# Designing an antibody Fv against a YlbF family regulator

Target, a YlbF family regulator from Oscillospiraceae: MSDYIDILLTALEDELFPSLGKDYFLSLQQANDALTALSATLTDQQRALLDSYEDASAAAGSAYQDAYARRAFLLAREVYR

Starting Fv: VH: QVQLVQSGAEVKKPGASVKVSCKASGYTLTNYALSWVRQAPGQGLEWMGWINPYRGTTNYAQKLQGRVTMTTDTSTSTAYMELRSLRSDDTAVYYCARSQRNSLFLTTLWGRGTLVTVSS VL: DIQMTQSPSSVSASVGDRVTITCRASQGIFDYLAWYQQKPGKAPKLLIYAAFLLQSGVPSRFSGSGSGTDFTLTISSLQPEDFATYYCQQLYSRPWTFGGGTKVEIK

The site is largely helical. F17, P18, L20 and F25 form a hydrophobic patch around a short loop, with K22 and Q29 nearby, while E13, D14, D33, D55 and D66 supply negative charge.

Binder residues carry H: (heavy chain) or L: (light chain), and target residues have no prefix. Numbering is sequential along each chain. All structures and outcomes here are computed predictions, untested by experiment. Each mutant is made from, and compared with, the best design so far, called the incumbent.

## CDR-H1 and CDR-L2

Problem 1. H:T28 hydrogen-bonds to D55 through both backbone and side chain. Indicate whether H:T28V raises, lowers or preserves predicted binding.

Solution. It lowers it, so the starting design stays. Valine keeps the backbone bond and rests against D55, but lacks a hydroxyl for the carboxylate, which probably explains the loss.

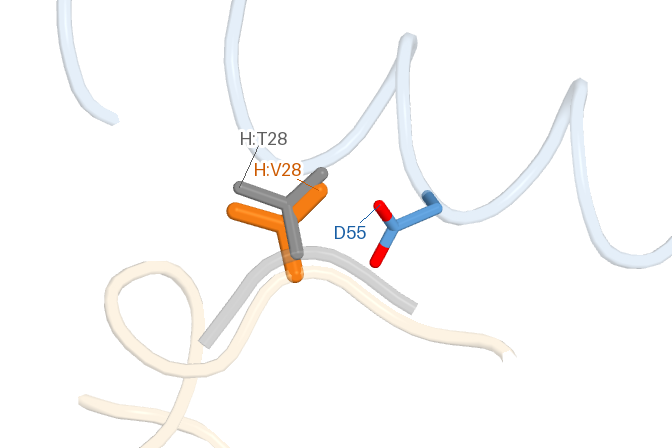
H:T28V beside D55, with the old side chain gray, the new one orange and the target blue. Each close-up shows one of several predicted models, with close polar atoms joined by dashes; a bond that most other predictions lack is treated as absent in the text.

Problem 2. L:A50 lies against F25. Would L:A50Y be considered affinity-maturing?

Solution. Yes, it matures predicted affinity, and this mutant becomes the incumbent. Tyrosine touches K22 and F25 and hydrogen-bonds to the K22 backbone. Its larger ring and polar tip seem to outweigh losses nearby, including the contacts of H:F105 with L20 and F25.

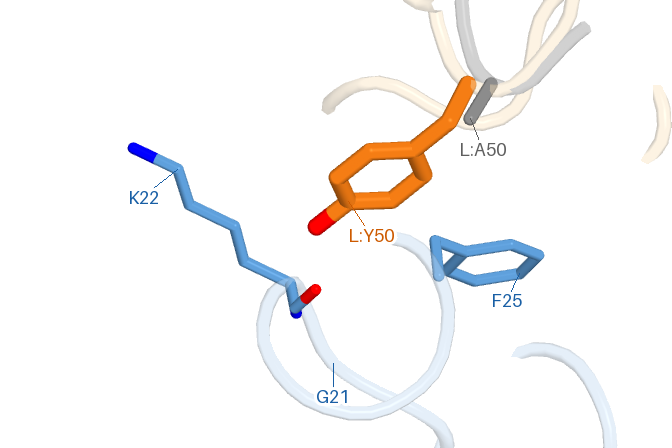
L:A50Y with G21, K22 and F25.

Problem 3. H:W50 grazes E13, L:Y50 holds K22 and F25, and L:S56 bonds to N32 and D33 and touches T36. Do H:W50E, L:Y50E and L:S56Q make the binder stick better?

Solution. No, predicted binding is far worse, and the mutant cannot be placed reliably. Trading two aromatics for glutamates near an acidic surface plausibly costs packing and adds repulsion.

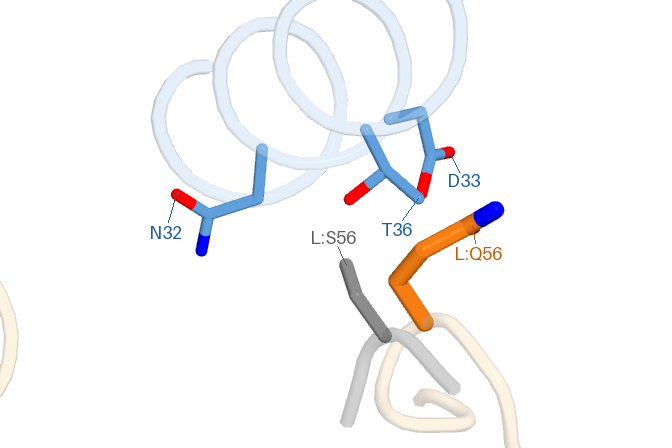
L:S56Q with N32, D33 and T36.

## The hydrophobic patch and its surroundings

Problem 4. H:T57 touches T10, and the L:L54 backbone bonds to Q29. L:Y32 covers F17, P18 and F25 and bonds to the backbone of P18 and L20. Is combining H:T57V, L:Y32P and L:L54F deleterious?

Solution. Yes, it is predicted to be deleterious. H:V57 and L:F54 preserve their predecessors' contacts, but L:P32 reaches only F17. The missing ring and hydrogen bonds are the likeliest cause, though that mutation is not tested alone.

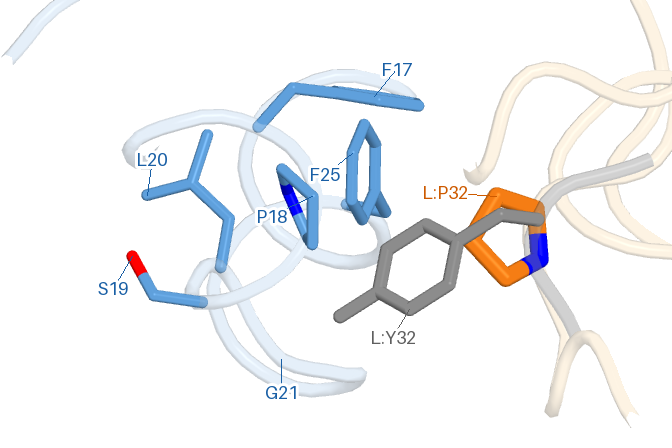
L:Y32P with F17, P18, L20 and F25.

Problem 5. H:F105 touches F17, L:Y32 spans the patch, and L:Y49 meets F25 and Q29. Indicate whether H:F105Y, L:Y32V and L:Y49R together raise, lower or preserve binding.

Solution. They lower predicted binding sharply, leaving no dependable pose. Altering three aromatics around one patch may spoil its fit, but their effects cannot be separated.

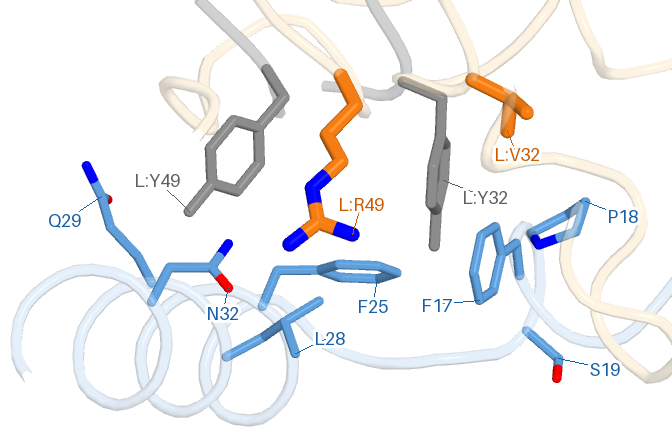
L:Y32V and L:Y49R with F17, P18, F25 and Q29.

Problem 6. H:T57 touches T10, the H:N102 backbone bonds to Y24, and L:Y50 engages K22 and F25. Would H:T57V, H:N102L and L:Y50A mature affinity?

Solution. No, they erode predicted affinity. Both heavy-chain contacts survive, while L:A50 keeps only F25. A new salt bridge from L:D31 to K22 apparently cannot compensate, consistent with the tyrosine's benefit in mutant 2.

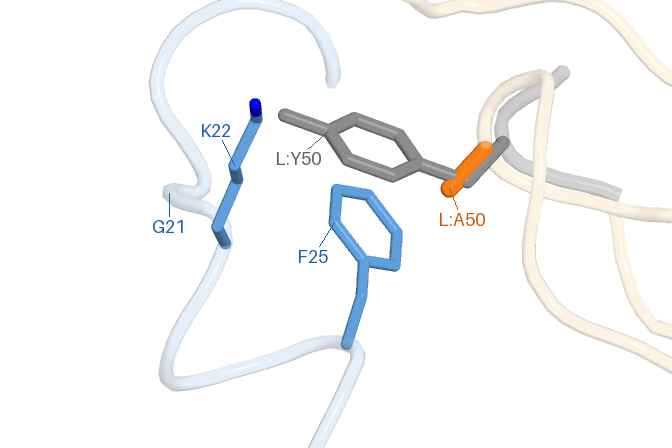
L:Y50A with G21, K22 and F25.

Problem 7. H:Y54 rests on D66, L:Q55 brushes N32, and L:L91 touches F17. In your view, do H:Y54K, L:Q55N and L:L91V improve binding?

Solution. No, predicted binding stays roughly where it was, and the incumbent remains mutant 2. H:K54 forms a salt bridge with D66 and bonds to S62, L:N55 has no lasting contact, and L:V91 keeps F17. The new charge pair may simply offset the lost ring packing.

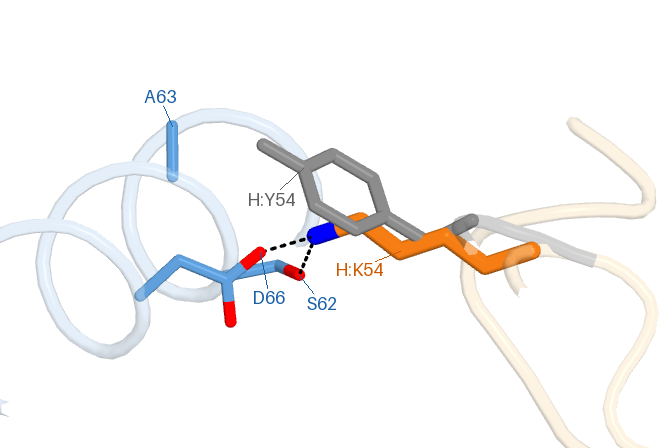
H:Y54K with S62, A63 and D66.

Problem 8. H:Y27 grazes D55, L:L53 lies against F25 and Q29, and L:Y92 rests on P18. Is combining H:Y27F, L:L53R and L:Y92H deleterious?

Solution. Yes, it is predicted to be severely deleterious. No reliable pose emerges, so new contacts are unknown. Arginine and histidine may be too polar for positions facing F25 and P18.

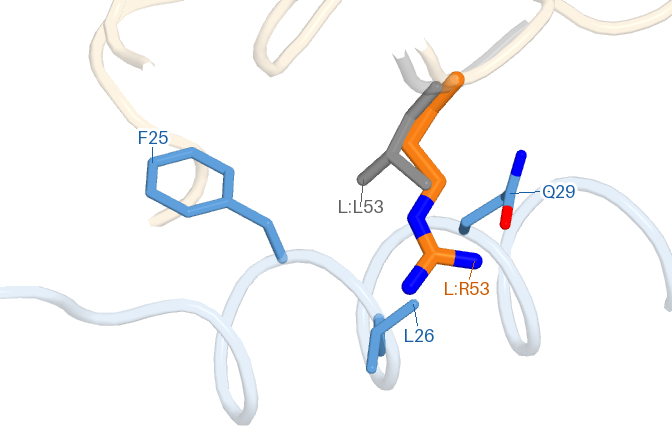
L:L53R laid onto the earlier design's pose, with F25, L26 and Q29.

## Where CDR-L1 and CDR-H3 meet the target

Problem 9. H:L104 and L:F30 make no consistent contact, while L:Y32 covers the patch and bonds to its backbone. Indicate whether H:L104P, L:F30R and L:Y32F raise, lower or preserve binding.

Solution. They raise predicted binding, giving a new incumbent. H:P104 reaches F17, and L:F32 retains the ring contacts. L:R30 bonds to the backbone of P18 and L20, apparently taking over from the lost hydroxyl. The gain belongs to the three as a set.

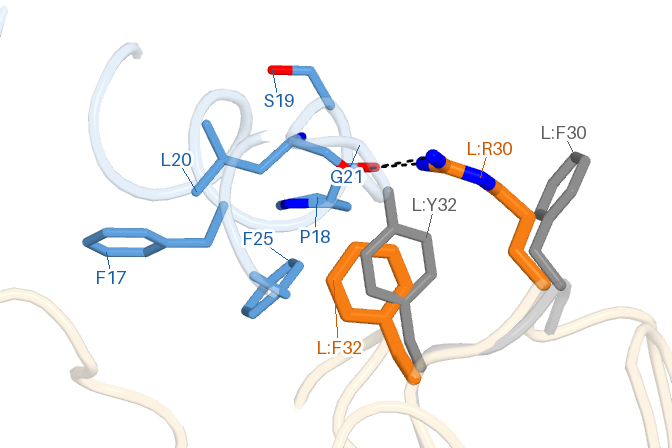
L:Y32F and L:F30R with F17, P18, L20 and F25.

Problem 10. H:A33 and L:P95 have no stable contact, and L:F32 touches F17, P18 and F25. Would H:A33Y, L:F32Y and L:P95S be considered affinity-maturing?

Solution. Yes, predicted affinity matures, and all three enter the incumbent. L:Y32 adds hydrogen bonds to the backbone of F17 and L20, H:Y33 skims E13 and D14, and L:S95 makes no steady contact. Elsewhere, H:R101 trades a salt bridge with E54 for one with E13, and H:Y54 bonds to D66. Both the restored hydroxyl and these shifts may contribute.

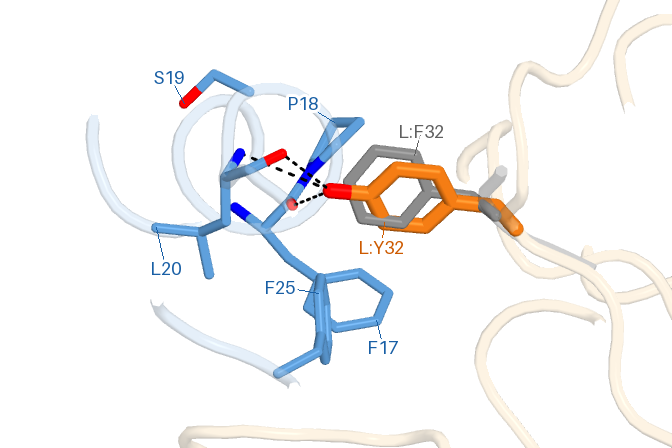
L:F32Y with F17, P18, L20 and F25.

Problem 11. H:F105 touches F17 and F25, L:Y32 covers and bonds to the patch, and L:L53 meets F25 and Q29. Do H:F105V, L:Y32I and L:L53W make the binder stick better?

Solution. No, modelled binding is much worse. H:V105 and L:I32 both lose F25, and isoleucine cannot supply the tyrosine's hydrogen bonds. L:W53 adds L26, but L:Y50 loses K22 and L:Y49 loses Q29, perhaps because the bulky indole crowds them.

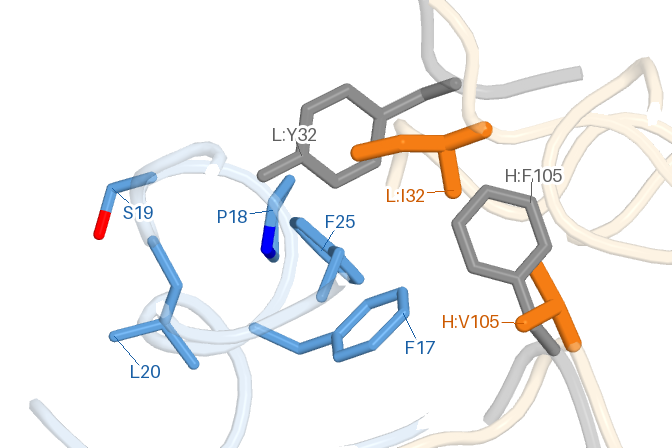
L:Y32I and H:F105V with F17, P18, L20 and F25.

Problem 12. H:F105 and L:Y32 share F17 and F25, and the L:L54 backbone bonds to Q29. Is combining H:F105V, L:Y32E and L:L54G deleterious?

Solution. Yes, strongly so in the prediction. H:V105 and L:G54 keep their partners, but L:E32 only skims the patch, and the H:R101 bridge to E13 is lost. A carboxylate probably suits neither hydrophobic rings nor backbone carbonyls.

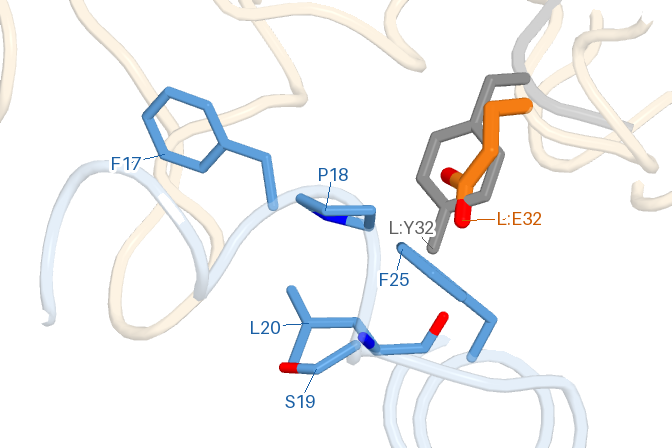
L:Y32E with F17, P18, L20 and F25.

## The acidic flank and CDR-L3

Problem 13. H:Y33 brushes E13 and D14, H:F105 touches F17 and F25, and L:R30 bonds to the backbone of P18 and L20. Indicate whether H:Y33P, H:F105W and L:R30N raise, lower or preserve binding.

Solution. They lower predicted binding. H:P33 and L:N30 have no lasting contacts, and H:W105 exchanges F25 for L20. Asparagine is probably too short to reach the loop. Losing the bonds from H:R101 to E13 and H:Y54 to D66 may also matter.

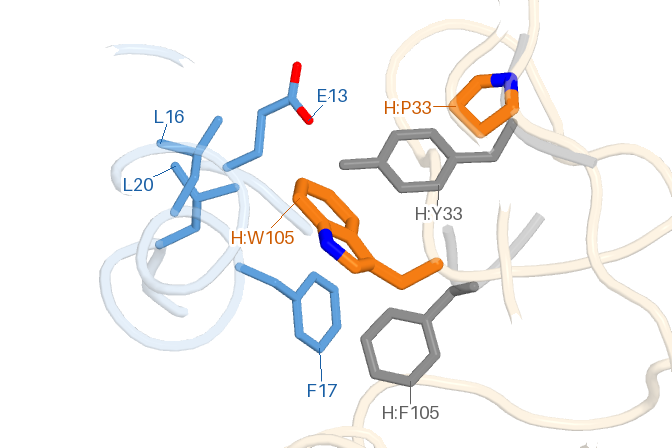
H:F105W and H:Y33P with E13, L16, F17 and L20, the old binder laid onto the new pose.

Problem 14. H:Y33 skims E13 and D14, H:Y54 touches S62 and bonds to D66, and L:Y92 rests on P18. Would H:Y33P, H:Y54D and L:Y92V mature affinity?

Solution. No, they greatly erode predicted affinity. H:D54 sits near D66, where repulsion is likely, while L:V92 only grazes D14 and P18 and H:P33 holds nothing steadily. H:R101 loses E13 in both mutants carrying H:Y33P, suggesting that the tyrosine supports that bridge indirectly.

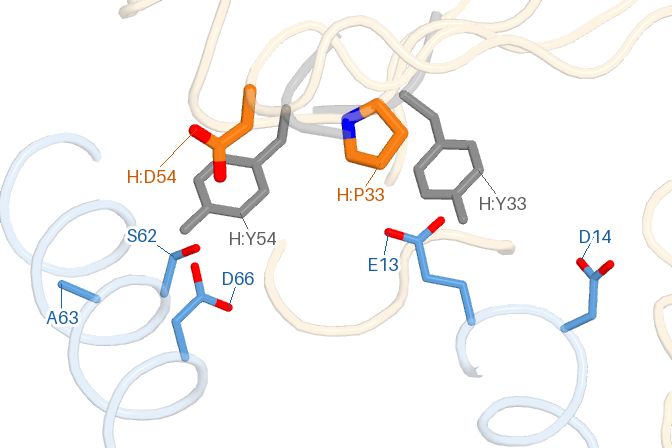
H:Y54D and H:Y33P with E13, D14, S62 and D66.

Problem 15. L:S93 has no persistent contact with the target. Does L:S93G make the binder stick better?

Solution. No, predicted binding is worse, and the incumbent stays. Glycine has no steady contact either, so contacts do not explain the result. Extra loop flexibility is one possibility.

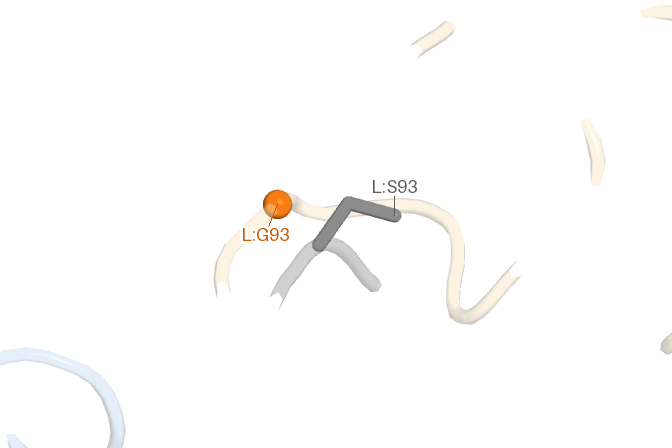
L:S93G, with no target residue near enough to draw.

## The whole interface

The best design is mutant 10, predicted to bind far better than the start and with a confidently modelled interface. It carries H:A33Y, H:L104P, L:F30R, L:A50Y and L:P95S, with L:Y32 restored.

Final Fv: VH: QVQLVQSGAEVKKPGASVKVSCKASGYTLTNYYLSWVRQAPGQGLEWMGWINPYRGTTNYAQKLQGRVTMTTDTSTSTAYMELRSLRSDDTAVYYCARSQRNSPFLTTLWGRGTLVTVSS VL: DIQMTQSPSSVSASVGDRVTITCRASQGIRDYLAWYQQKPGKAPKLLIYYAFLLQSGVPSRFSGSGSGTDFTLTISSLQPEDFATYYCQQLYSRSWTFGGGTKVEIK

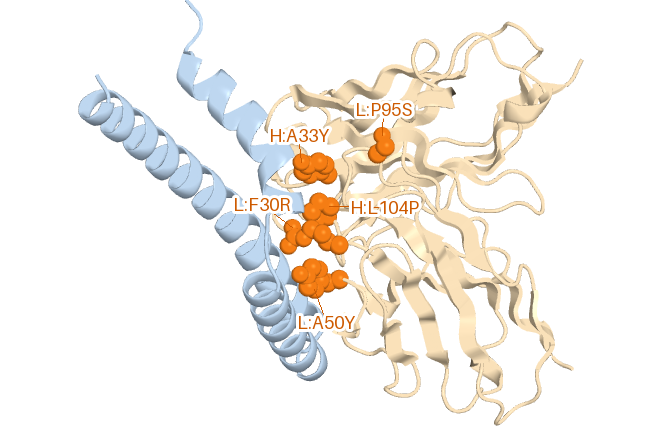
The final complex, with the target pale blue, the binder pale orange and side chains that differ from the start as orange spheres.

The predictions favor aromatic cover over F17, P18 and F25, combined with hydrogen bonds to the neighboring backbone. L:Y50 offers both and has the clearest support, having been introduced alone. L:32 appears to need a ring: tyrosine and phenylalanine occur in improved designs, whereas proline, valine, isoleucine and glutamate occur only in poorer ones, always alongside other mutations. H:P104, H:F105, L:L53 and L:Y92 complete the packing, and L:R30 provides a long donor that reaches the loop.

On the acidic surface, the predictions favor hydroxyls and positive charges: H:T28 at D55, H:Y54 and H:R55 at D66, H:R101 at E13, and L:R94 at D14. They argue against adding carboxylates near these acids, placing charges directly on the hydrophobic patch, shrinking the rings that cover it, or putting glycine at L:93.